# Substitutions in an antibody Fv against a Daphnia NTF2-related export protein

The target is an NTF2-related export protein from Daphnia, possibly one domain of it.

Target sequence: MAVAIDKRVLIDEACSTALEFTKLYYDCLDKKRNLLCKLYMETAVLVWNGNSVSGNMQIQSFLEKLPASDHQIVSLDAQPIHEEAIKGQPTVMAVVAGIVRFEKKPAQPFCQNFLITAQDTKWKVVSDCLRFQQVLS

Starting Fv, with each chain numbered sequentially: VH: EVQLVQSGAEVKKPGSSVKVSCKASGGAFKDGGISWVRQAPGQGLEWMGGIIPIFESTNYAQKFQGRVTITADESTSTAYMELSSLRSEDTAVYYCARNWSWLTPELKSWGQGTLVTVSS VL: NFMLTQPHSVSESPGKTVTISCTRSSGSEGPSIQYWYQQRPGSAPTTVIYRKNEHPSGVPDRFSGSIDSSSNSASLTISGLKTEDEADYYCQSYDHSNGEIVFGGGTKLTVL

Predicted structure:
């Protein structure tokens, strides 16, 4: 006797997707930066600690200029997006809190928000916002 | 719709290696994942590992770590699974299967299977 | 690491309804068990459920999936059984801790 889709299934799918995407993303950012453009939509927007960059190739060029990095995810929250329907494509919001160490710098905490969507079975970033954690006064 | 066609049956000696191919037709190879699943005679399905070809990203089942190598050639839309140090218990039908999305575990399309027989 | 347990075999008469269970080992948490595969003798597996109660093209509506509220078990239900439904059936889940696909042990369905 079938009823409405169990919301747990939708949340489980969003969590699985976000976990695998963020693992892939930081592996690319830390080790395979030349592949980063493939993880962003052509129209994607990155706001990197207040600096806005639009377009997948421009985002890759920006990130390639950063020092070598080692990202560690500390926590991940994810949820499916109902009102962000991109032509019926599955869409997930992922919020990462973690620690990053850039070459020759001490480790520092960061928070990063991804809006990712699947187009033709390819999960790609629509919107990306990274901020280093600091105490607001 | 993606069709997966695998290489033919093989007979191998213990201690040798086998490399099974899986060619995708119908065009969606580059953006999906390919998994390898084996089935020993009279037994169930056993996942061996997979690859996301566009990123050359592999993941291997712990049981096969160190013996299995999965690769892909995007130019020919072909994935490969190589299993080394073969033993008689590696006798099985080896299937490739297409993941629906590179990030989800659903297996959508299956190859026809490749029988590998390991005998002395 | 967890295991998925299925009954070894089930049987039922044509026209009737059968339910095949799939249970994650005790003490484990994980994603919903929502993928089901059919394997007829001598053939490769085919997908019959791939998100709770969704089918690939060509799978009859009489195949349905359900997941219990605890997410530790799932069921495949086949109504209006036909002789062509005689096959092995496998459930599947995913282990997020190691990135492995996990299959159940399989259930042989006999249609008497």
């Amino acid at each position: 006797m079938a009823v409405a889709i169990d919301k747990r299934v939708l949340i489980d799918e969003a969590c699985s997707t976000a976990l695998e995407f963020t693992k892939l993303y930081y592996d690319c950012l830390d080790k395979k930066r030349n592949l980063l453009c493939k993880l962003y939509m052509e129209t994607a927007v990155l706001v990197w600690n207040g600096n806005s960059v639009s377009g997948n190739m421009q985002i890759q060029s920006f990130l390639e200029k950063l020092p070598a990095s080692d990202h560690q995810i500390v926590s991940l929250d994810a949820q499916p997006i109902h009102e962000e329907a991109i032509k019926g494509q599955p869409t997930v919001m992922a919020v990462v809190a973690g620690i990053v160490r850039f070459e020759k710098k001490p480790a520092q905490p960061f928070c990063q928000n991804f809006l990712i969507t699947a187009q033709d079975t390819k999960w790609k970033v629509v919107s990306d916002c990274l901020r280093f954690q600091q105490v607001l006064s | 719709e993606v069709q997966l066609v695998q290489s033919g049956a093989e007979v191998k000696k213990p201690g040798s290696s086998v490399k099974v191919s899986c060619k995708a037709s119908g065009g969606a190879f580059k953006d999906g994942g390919i998994s390898w699943v084996r089935q020993a005679p009279g037994q169930g399905l056993e996942w061996m590992g997979g690859i996301i070809p566009i990123f050359e990203s592999t993941n291997y089942a712990q049981k096969f770590q160190g013996r299995v190598t999965i690769t892909a050639d995007e130019s020919t839309s072909t994935a490969y699974m190589e299993l080394s140090s073969l033993r008689s218990e590696d006798t099985a039908v080896y299937y490739c299967a297409r993941n629906w999305s590179w990030l989800t575990p659903e297996l959508k399309s299956w190859g026809q299977g490749t029988l590998v027989t390991v005998s002395s | 690491n967890f295991m998925l347990t299925q009954p070894h075999s089930v049987s039922e008469s044509p026209g009737k309804t059968v339910t095949i269970s799939c249970t994650r080992s005790s003490g484990s948490e994980g994603p919903s068990i929502q993928y089901w595969y059919q394997q007829r003798p001598g053939s490769a597996p085919t997908t019959v459920i791939y998100r709770k109660n969704e089918h690939p093209s060509g799978v009859p509506d009489r195949f349905s999936g359900s997941i219990d509220s605890s997410s530790n078990s799932a069921s495949l239900t086949i109504s209006g059984l036909k002789t062509e439904d005689e096959a092995d059936y496998y459930c599947q889940s995913y282990d997020h801790s190691n990135g492995e696909i996990v299959f159940g042990g399989g259930t042989k369905l006999t249609v008497l």

All structures and outcomes here come from computer models and their scoring, not from laboratory measurement.

## Step 1. Light chain position 96

Changing light histidine 96 to asparagine, in CDR-L3, ranks far worse than the starting design. The histidine hydrogen-bonds to target Ser16 and rests against both that residue and Leu19 on a target helix. The smaller asparagine may supply too little packing in this setting, but the variant cannot be placed reliably, so the cause is uncertain.

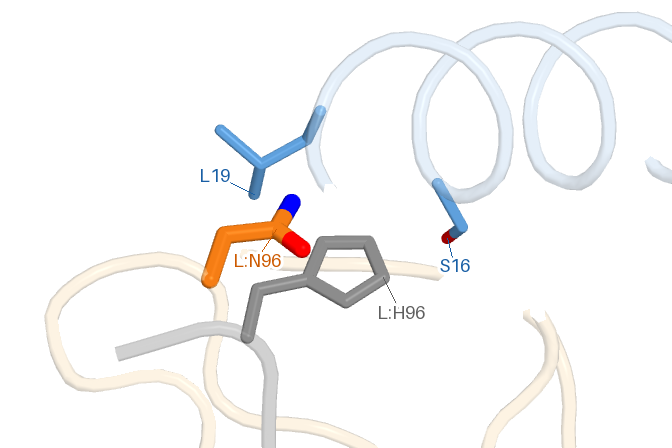
Light histidine 96 to asparagine near target Ser16 and Leu19, with the old side chain gray, the new one orange and target residues blue. These views use one predicted model apiece and draw its polar contacts as dashes; a bond that most other predictions lack is treated as absent in the text.

## Step 2. Heavy chain position 101

With heavy serine 101 to aspartate, in CDR-H3, computed binding goes down sharply. The serine only grazes target Thr121 and Trp123, and the variant has no dependable binding geometry. Such faint contacts do not explain so large a loss.

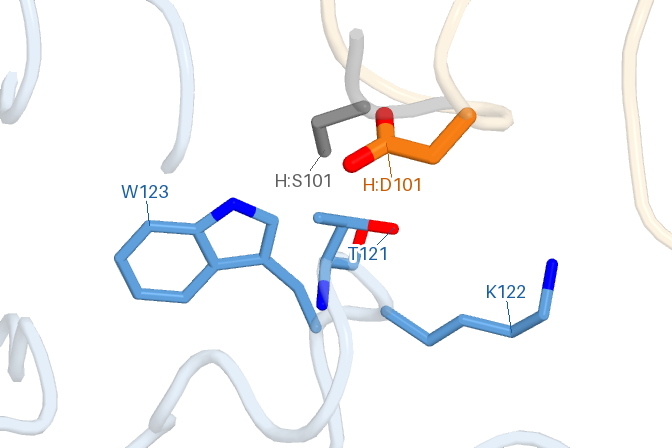
Heavy serine 101 to aspartate, beside target Thr121, Lys122 and Trp123.

## Step 3. Heavy chain position 101

Heavy serine 101 to valine is also far inferior by the score. Valine brings a branched, nonpolar group where the serine skims target Thr121 and Trp123. The modelled complex is again uncertain, this time without any added charge.

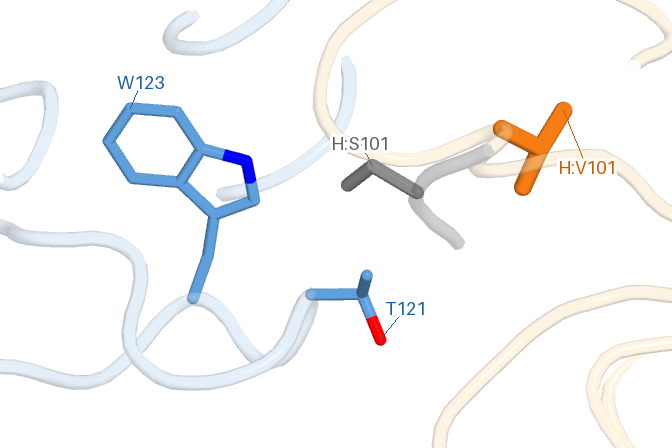
Heavy serine 101 to valine, overlaid on the earlier design's pose, with target Thr121 and Trp123.

## Step 4. Heavy chain position 103

Substituting heavy leucine 103 to methionine, in CDR-H3, ranks far worse. The leucine sits against target Glu20, Phe21 and Trp123, a largely aromatic patch, whereas the variant finds no trustworthy placement. Methionine is hydrophobic too, but unbranched and more flexible, which suggests that shape matters here.

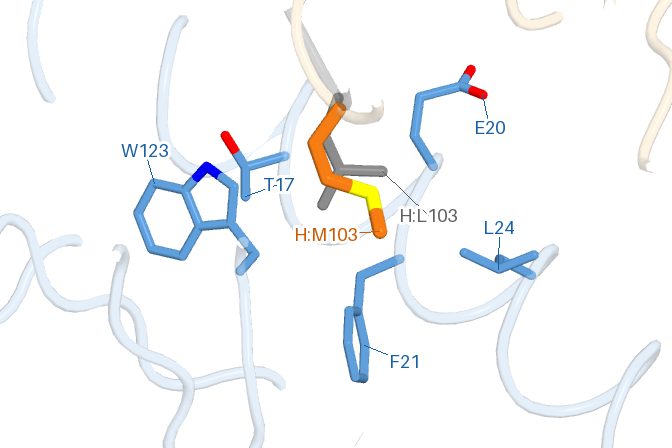
Heavy leucine 103 to methionine, among target Thr17, Glu20, Phe21, Leu24 and Trp123.

## Step 5. Heavy chain position 101

Heavy serine 101 to arginine leaves computed binding about level. The long side chain goes beyond serine's slight touch to lie against target Ala118, Thr121 and Trp123 and hydrogen-bond to the backbone of target Asp120. Heavy Trp102 also gains a backbone-to-backbone hydrogen bond with target Thr121. The cost of immobilizing and desolvating arginine may offset these gains, and it is not kept.

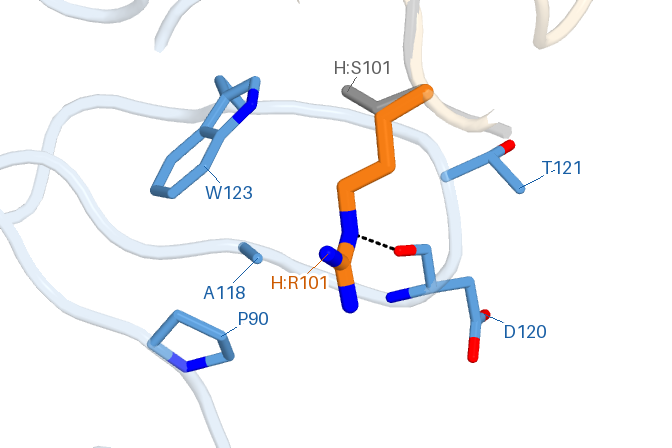
Heavy serine 101 to arginine, with target Ala118, Asp120, Thr121 and Trp123.

## Step 6. Light chain position 94

In CDR-L3, light tyrosine 94 to histidine ranks about the same as the running best. Tyrosine packs against target Glu20 and hydrogen-bonds to it, while the shorter histidine does both with target Ser16. Elsewhere, heavy Trp102 bonds to the backbone of target Thr121, and light Ile67 meets target Val9. The trade appears even, and tyrosine stays.

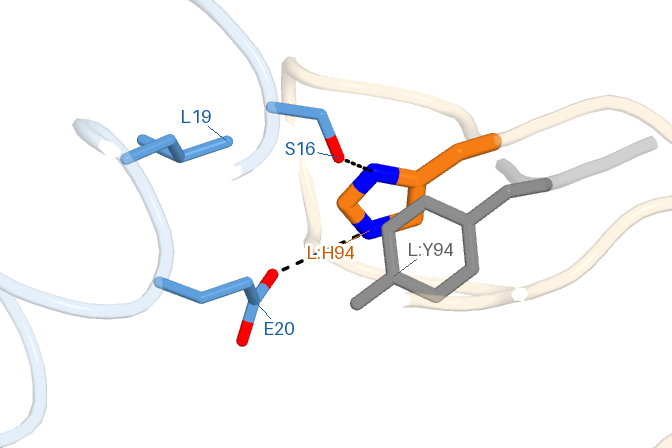
Light tyrosine 94 to histidine, near target Ser16, Leu19 and Glu20.

## Step 7. Heavy chain position 103

On changing heavy leucine 103 to histidine, computed binding goes down steeply. No reliable complex emerges, but a polar ring is plausibly a poor replacement for leucine against target Phe21 and Trp123. The starting design remains the running best.

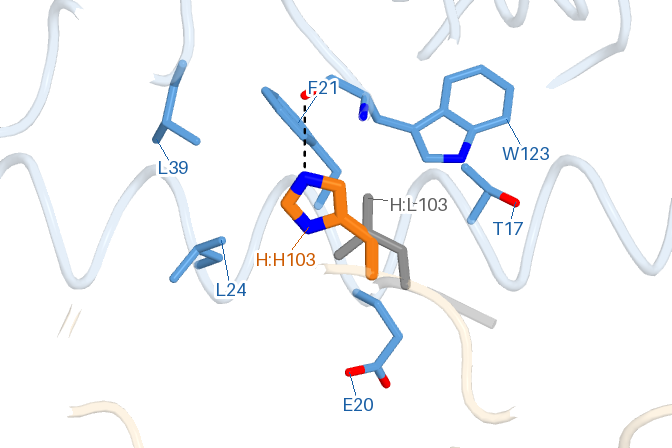
Heavy leucine 103 to histidine, with target Glu20, Phe21, Leu24, Leu39 and Trp123.

## Step 8. Heavy chain position 57

Heavy serine 57 to tyrosine, in CDR-H2, ranks better. Serine hardly reaches target Leu24, whereas tyrosine lies against target Leu24 and Asp27. Light Tyr94 also picks up contact with target Ser16. The new ring probably helps by extending the helix surface already covered by heavy Phe55. This variant becomes the running best.

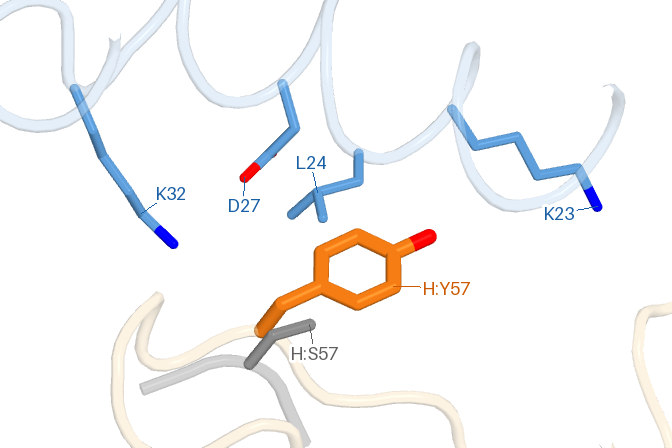
Heavy serine 57 to tyrosine, beside target Lys23, Leu24, Asp27 and Lys32.

## Step 9. Heavy chain position 100 and light chain positions 33 and 94

This step combines heavy tryptophan 100 to valine, light isoleucine 33 to leucine and light tyrosine 94 to leucine. The result is far superior by the score, and all three are carried forward.

In CDR-L1, light Leu33 packs against target Asp12 and Glu13, where isoleucine has no lasting contact. Light Leu94 keeps tyrosine's packing with target Glu20 but gives up the hydrogen bond. In CDR-H3, heavy Val100 loses tryptophan's faint touch on target Thr121.

Other contacts shift too. Light Pro31 settles against target Cys15, Ser16 and Leu19, while light Ser32 loses its hydrogen bonds to target Asp12 and heavy Phe55 leaves target Leu35. Closer packing of CDR-L1 along the helix may outweigh the lost bonds, but this step cannot credit any one substitution.

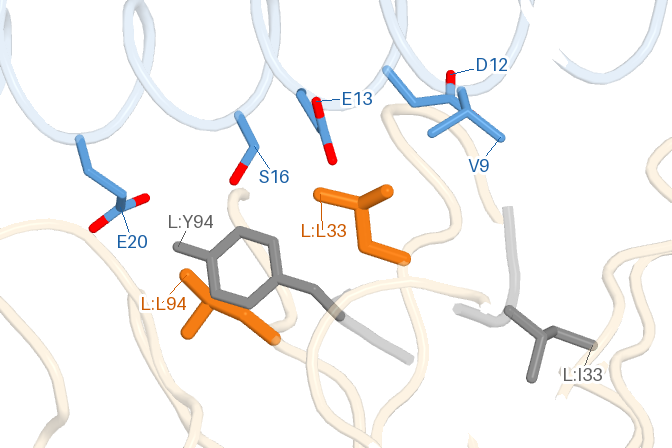
Light tyrosine 94 to leucine and light isoleucine 33 to leucine, with target Val9, Asp12, Glu13, Ser16 and Glu20.

## Step 10. Light chain position 99

With light glycine 99 to serine, in CDR-L3, computed binding goes up. Glycine merely brushes target Lys23, but serine hydrogen-bonds to target Glu20 and Lys23. A hydroxyl can both donate and accept, which likely suits an acid and a base about one helical turn apart. The serine joins the running best.

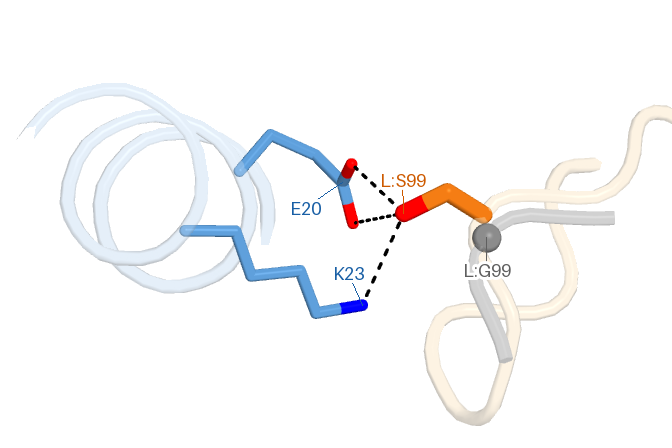
Light glycine 99 to serine, next to target Glu20 and Lys23.

## Step 11. Heavy chain position 103

Heavy leucine 103 to phenylalanine makes little difference to the ranking. The ring preserves leucine's contacts with target Glu20, Phe21 and Trp123 and adds target Thr17 and Leu24. The site seems to accept nonpolar side chains of well-defined shape, though methionine and histidine are judged in an earlier design. Leucine is retained.

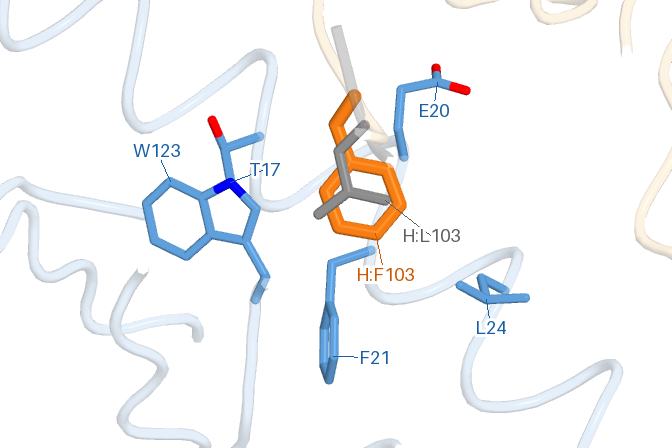
Heavy leucine 103 to phenylalanine, among target Thr17, Glu20, Phe21, Leu24 and Trp123.

## Step 12. Heavy chain position 101 and light chain positions 32 and 96

Together, heavy serine 101 to aspartate, light serine 32 to phenylalanine and light histidine 96 to asparagine roughly tie with the running best, and none is adopted.

Heavy Asp101 rests on target Thr121 as the serine now does. Light Phe32 turns a marginal contact with target Asp12 into a backbone hydrogen bond. Light Asn96 keeps histidine's hydrogen bonds to target Ser16, Glu20 and Lys23, the last through its backbone, and loses only the packing against Glu20. Heavy Phe55 and Trp102 gain contact with target Leu35 and Leu39, respectively.

The aspartate and asparagine are each very damaging alone in the starting design. The improved interface may now absorb them, or the phenylalanine may compensate. Either way, a substitution's effect depends on the design around it.

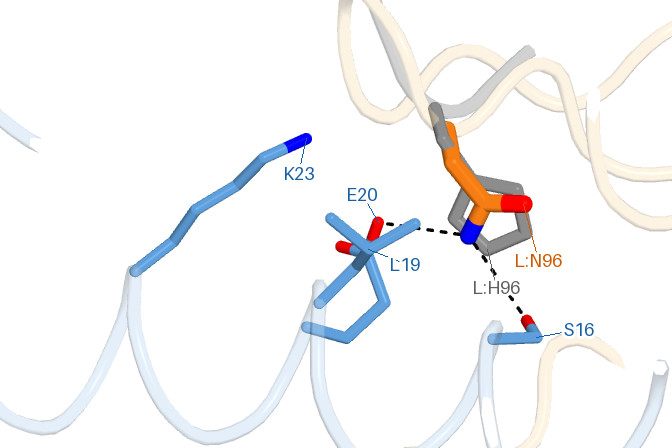
Light histidine 96 to asparagine, with target Ser16, Leu19, Glu20 and Lys23.

## Step 13. Light chain position 94

Reverting light leucine 94 to tyrosine ranks worse. Both residues pack against target Glu20, and tyrosine regains its hydrogen bond there, but light Ser99 loses its own bond to that glutamate. Renewed contact between heavy Phe55 and target Leu35 does not rescue the variant. The hydroxyls may compete for the glutamate, so leucine is preferred, at least with light Ser99 present.

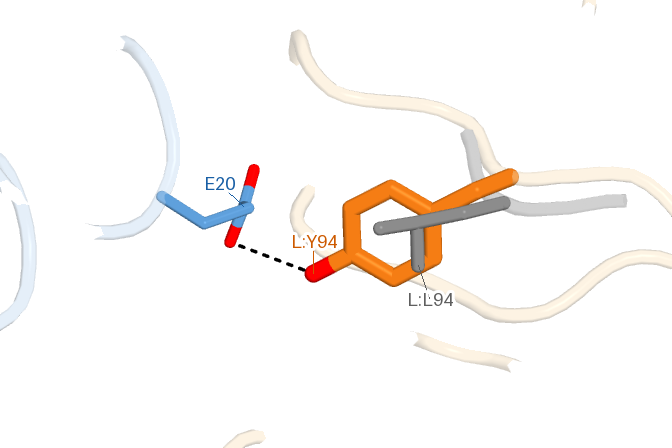
Light leucine 94 to tyrosine, beside target Glu20.

## Step 14. Heavy chain position 32

After heavy glycine 32 to leucine, in CDR-H1, computed binding is essentially unchanged. Neither residue makes persistent contact with the target, so the added bulk apparently has nothing to engage. Glycine stays.

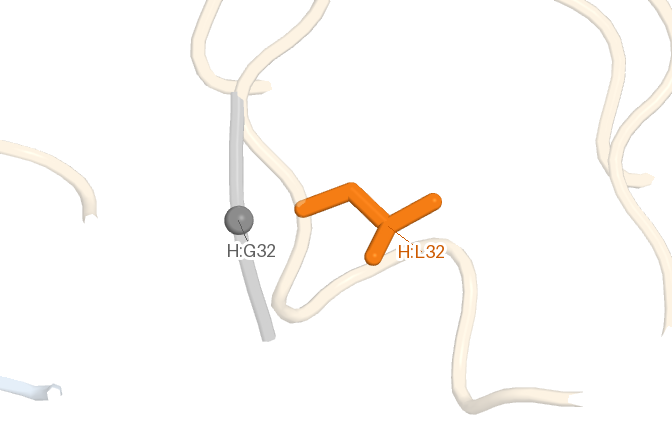
Heavy glycine 32 to leucine, with no target residue near enough to draw.

## Step 15. Light chain position 32

On its own, light serine 32 to phenylalanine scores on a par with the running best and is not kept. Either residue only skims target Asp12. This makes it less likely that phenylalanine alone compensates for the other substitutions in step 12.

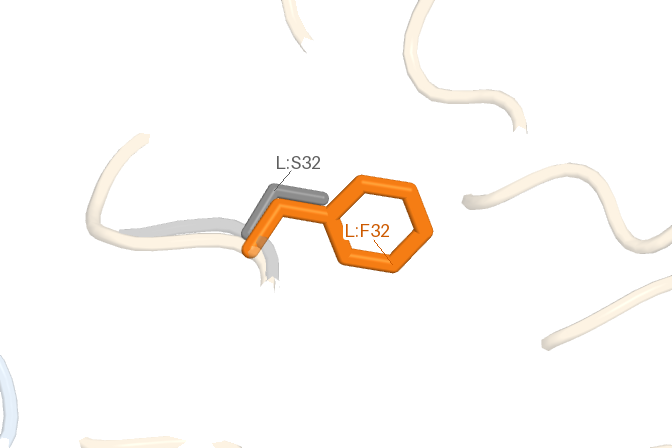
Light serine 32 to phenylalanine, with no target residue within drawing distance.

## The resulting design and what the predictions favor

The overall best is the design from step 10, which ranks far better than the start and has a confidently predicted interface. Its new residues are heavy Tyr57 and Val100 and light Leu33, Leu94 and Ser99.

Final Fv: VH: EVQLVQSGAEVKKPGSSVKVSCKASGGAFKDGGISWVRQAPGQGLEWMGGIIPIFEYTNYAQKFQGRVTITADESTSTAYMELSSLRSEDTAVYYCARNVSWLTPELKSWGQGTLVTVSS VL: NFMLTQPHSVSESPGKTVTISCTRSSGSEGPSLQYWYQQRPGSAPTTVIYRKNEHPSGVPDRFSGSIDSSSNSASLTISGLKTEDEADYYCQSLDHSNSEIVFGGGTKLTVL

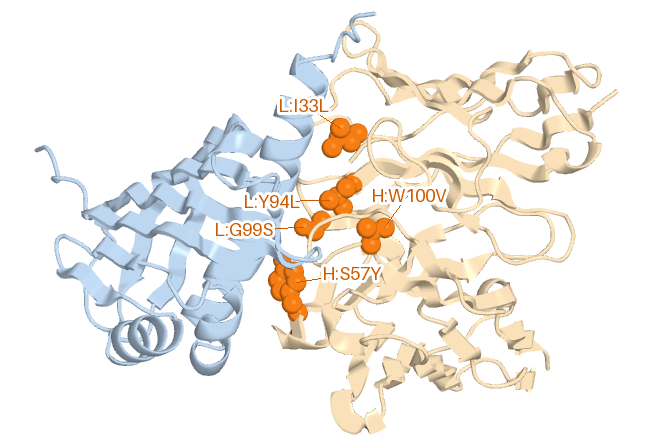
The whole final complex, with the target pale blue, the binder pale orange and side chains that differ from the start as orange spheres.

On the heavy chain, the predictions favor nonpolar and aromatic packing. Heavy Phe55 covers target Leu24, Cys28, Lys38 and Leu39, and heavy Tyr57 extends that patch to target Asp27. Heavy Trp102 lies against target Lys122 and Trp123, while heavy position 103 suits leucine or phenylalanine against target Phe21 and Trp123. Salt bridges join heavy Asp31 to target Lys122 and light Arg51 to target Glu13, although no step tests them.

On the light chain, they favor a close fit along the target helix from Asp12 to Lys23. Light Pro31, Leu33 and Leu94 supply aliphatic packing, light His96 combines packing with hydrogen bonds, and a small hydroxyl at light position 99 links target Glu20 and Lys23.

The predictions argue against methionine or histidine at heavy 103, valine at heavy 101, and tyrosine at light 94 alongside light Ser99. Aspartate at heavy 101 and asparagine at light 96 are risky, being tolerated only in a later combination. Extra bulk at position 32 of either chain brings no predicted gain, and added contacts alone do not guarantee a better rank.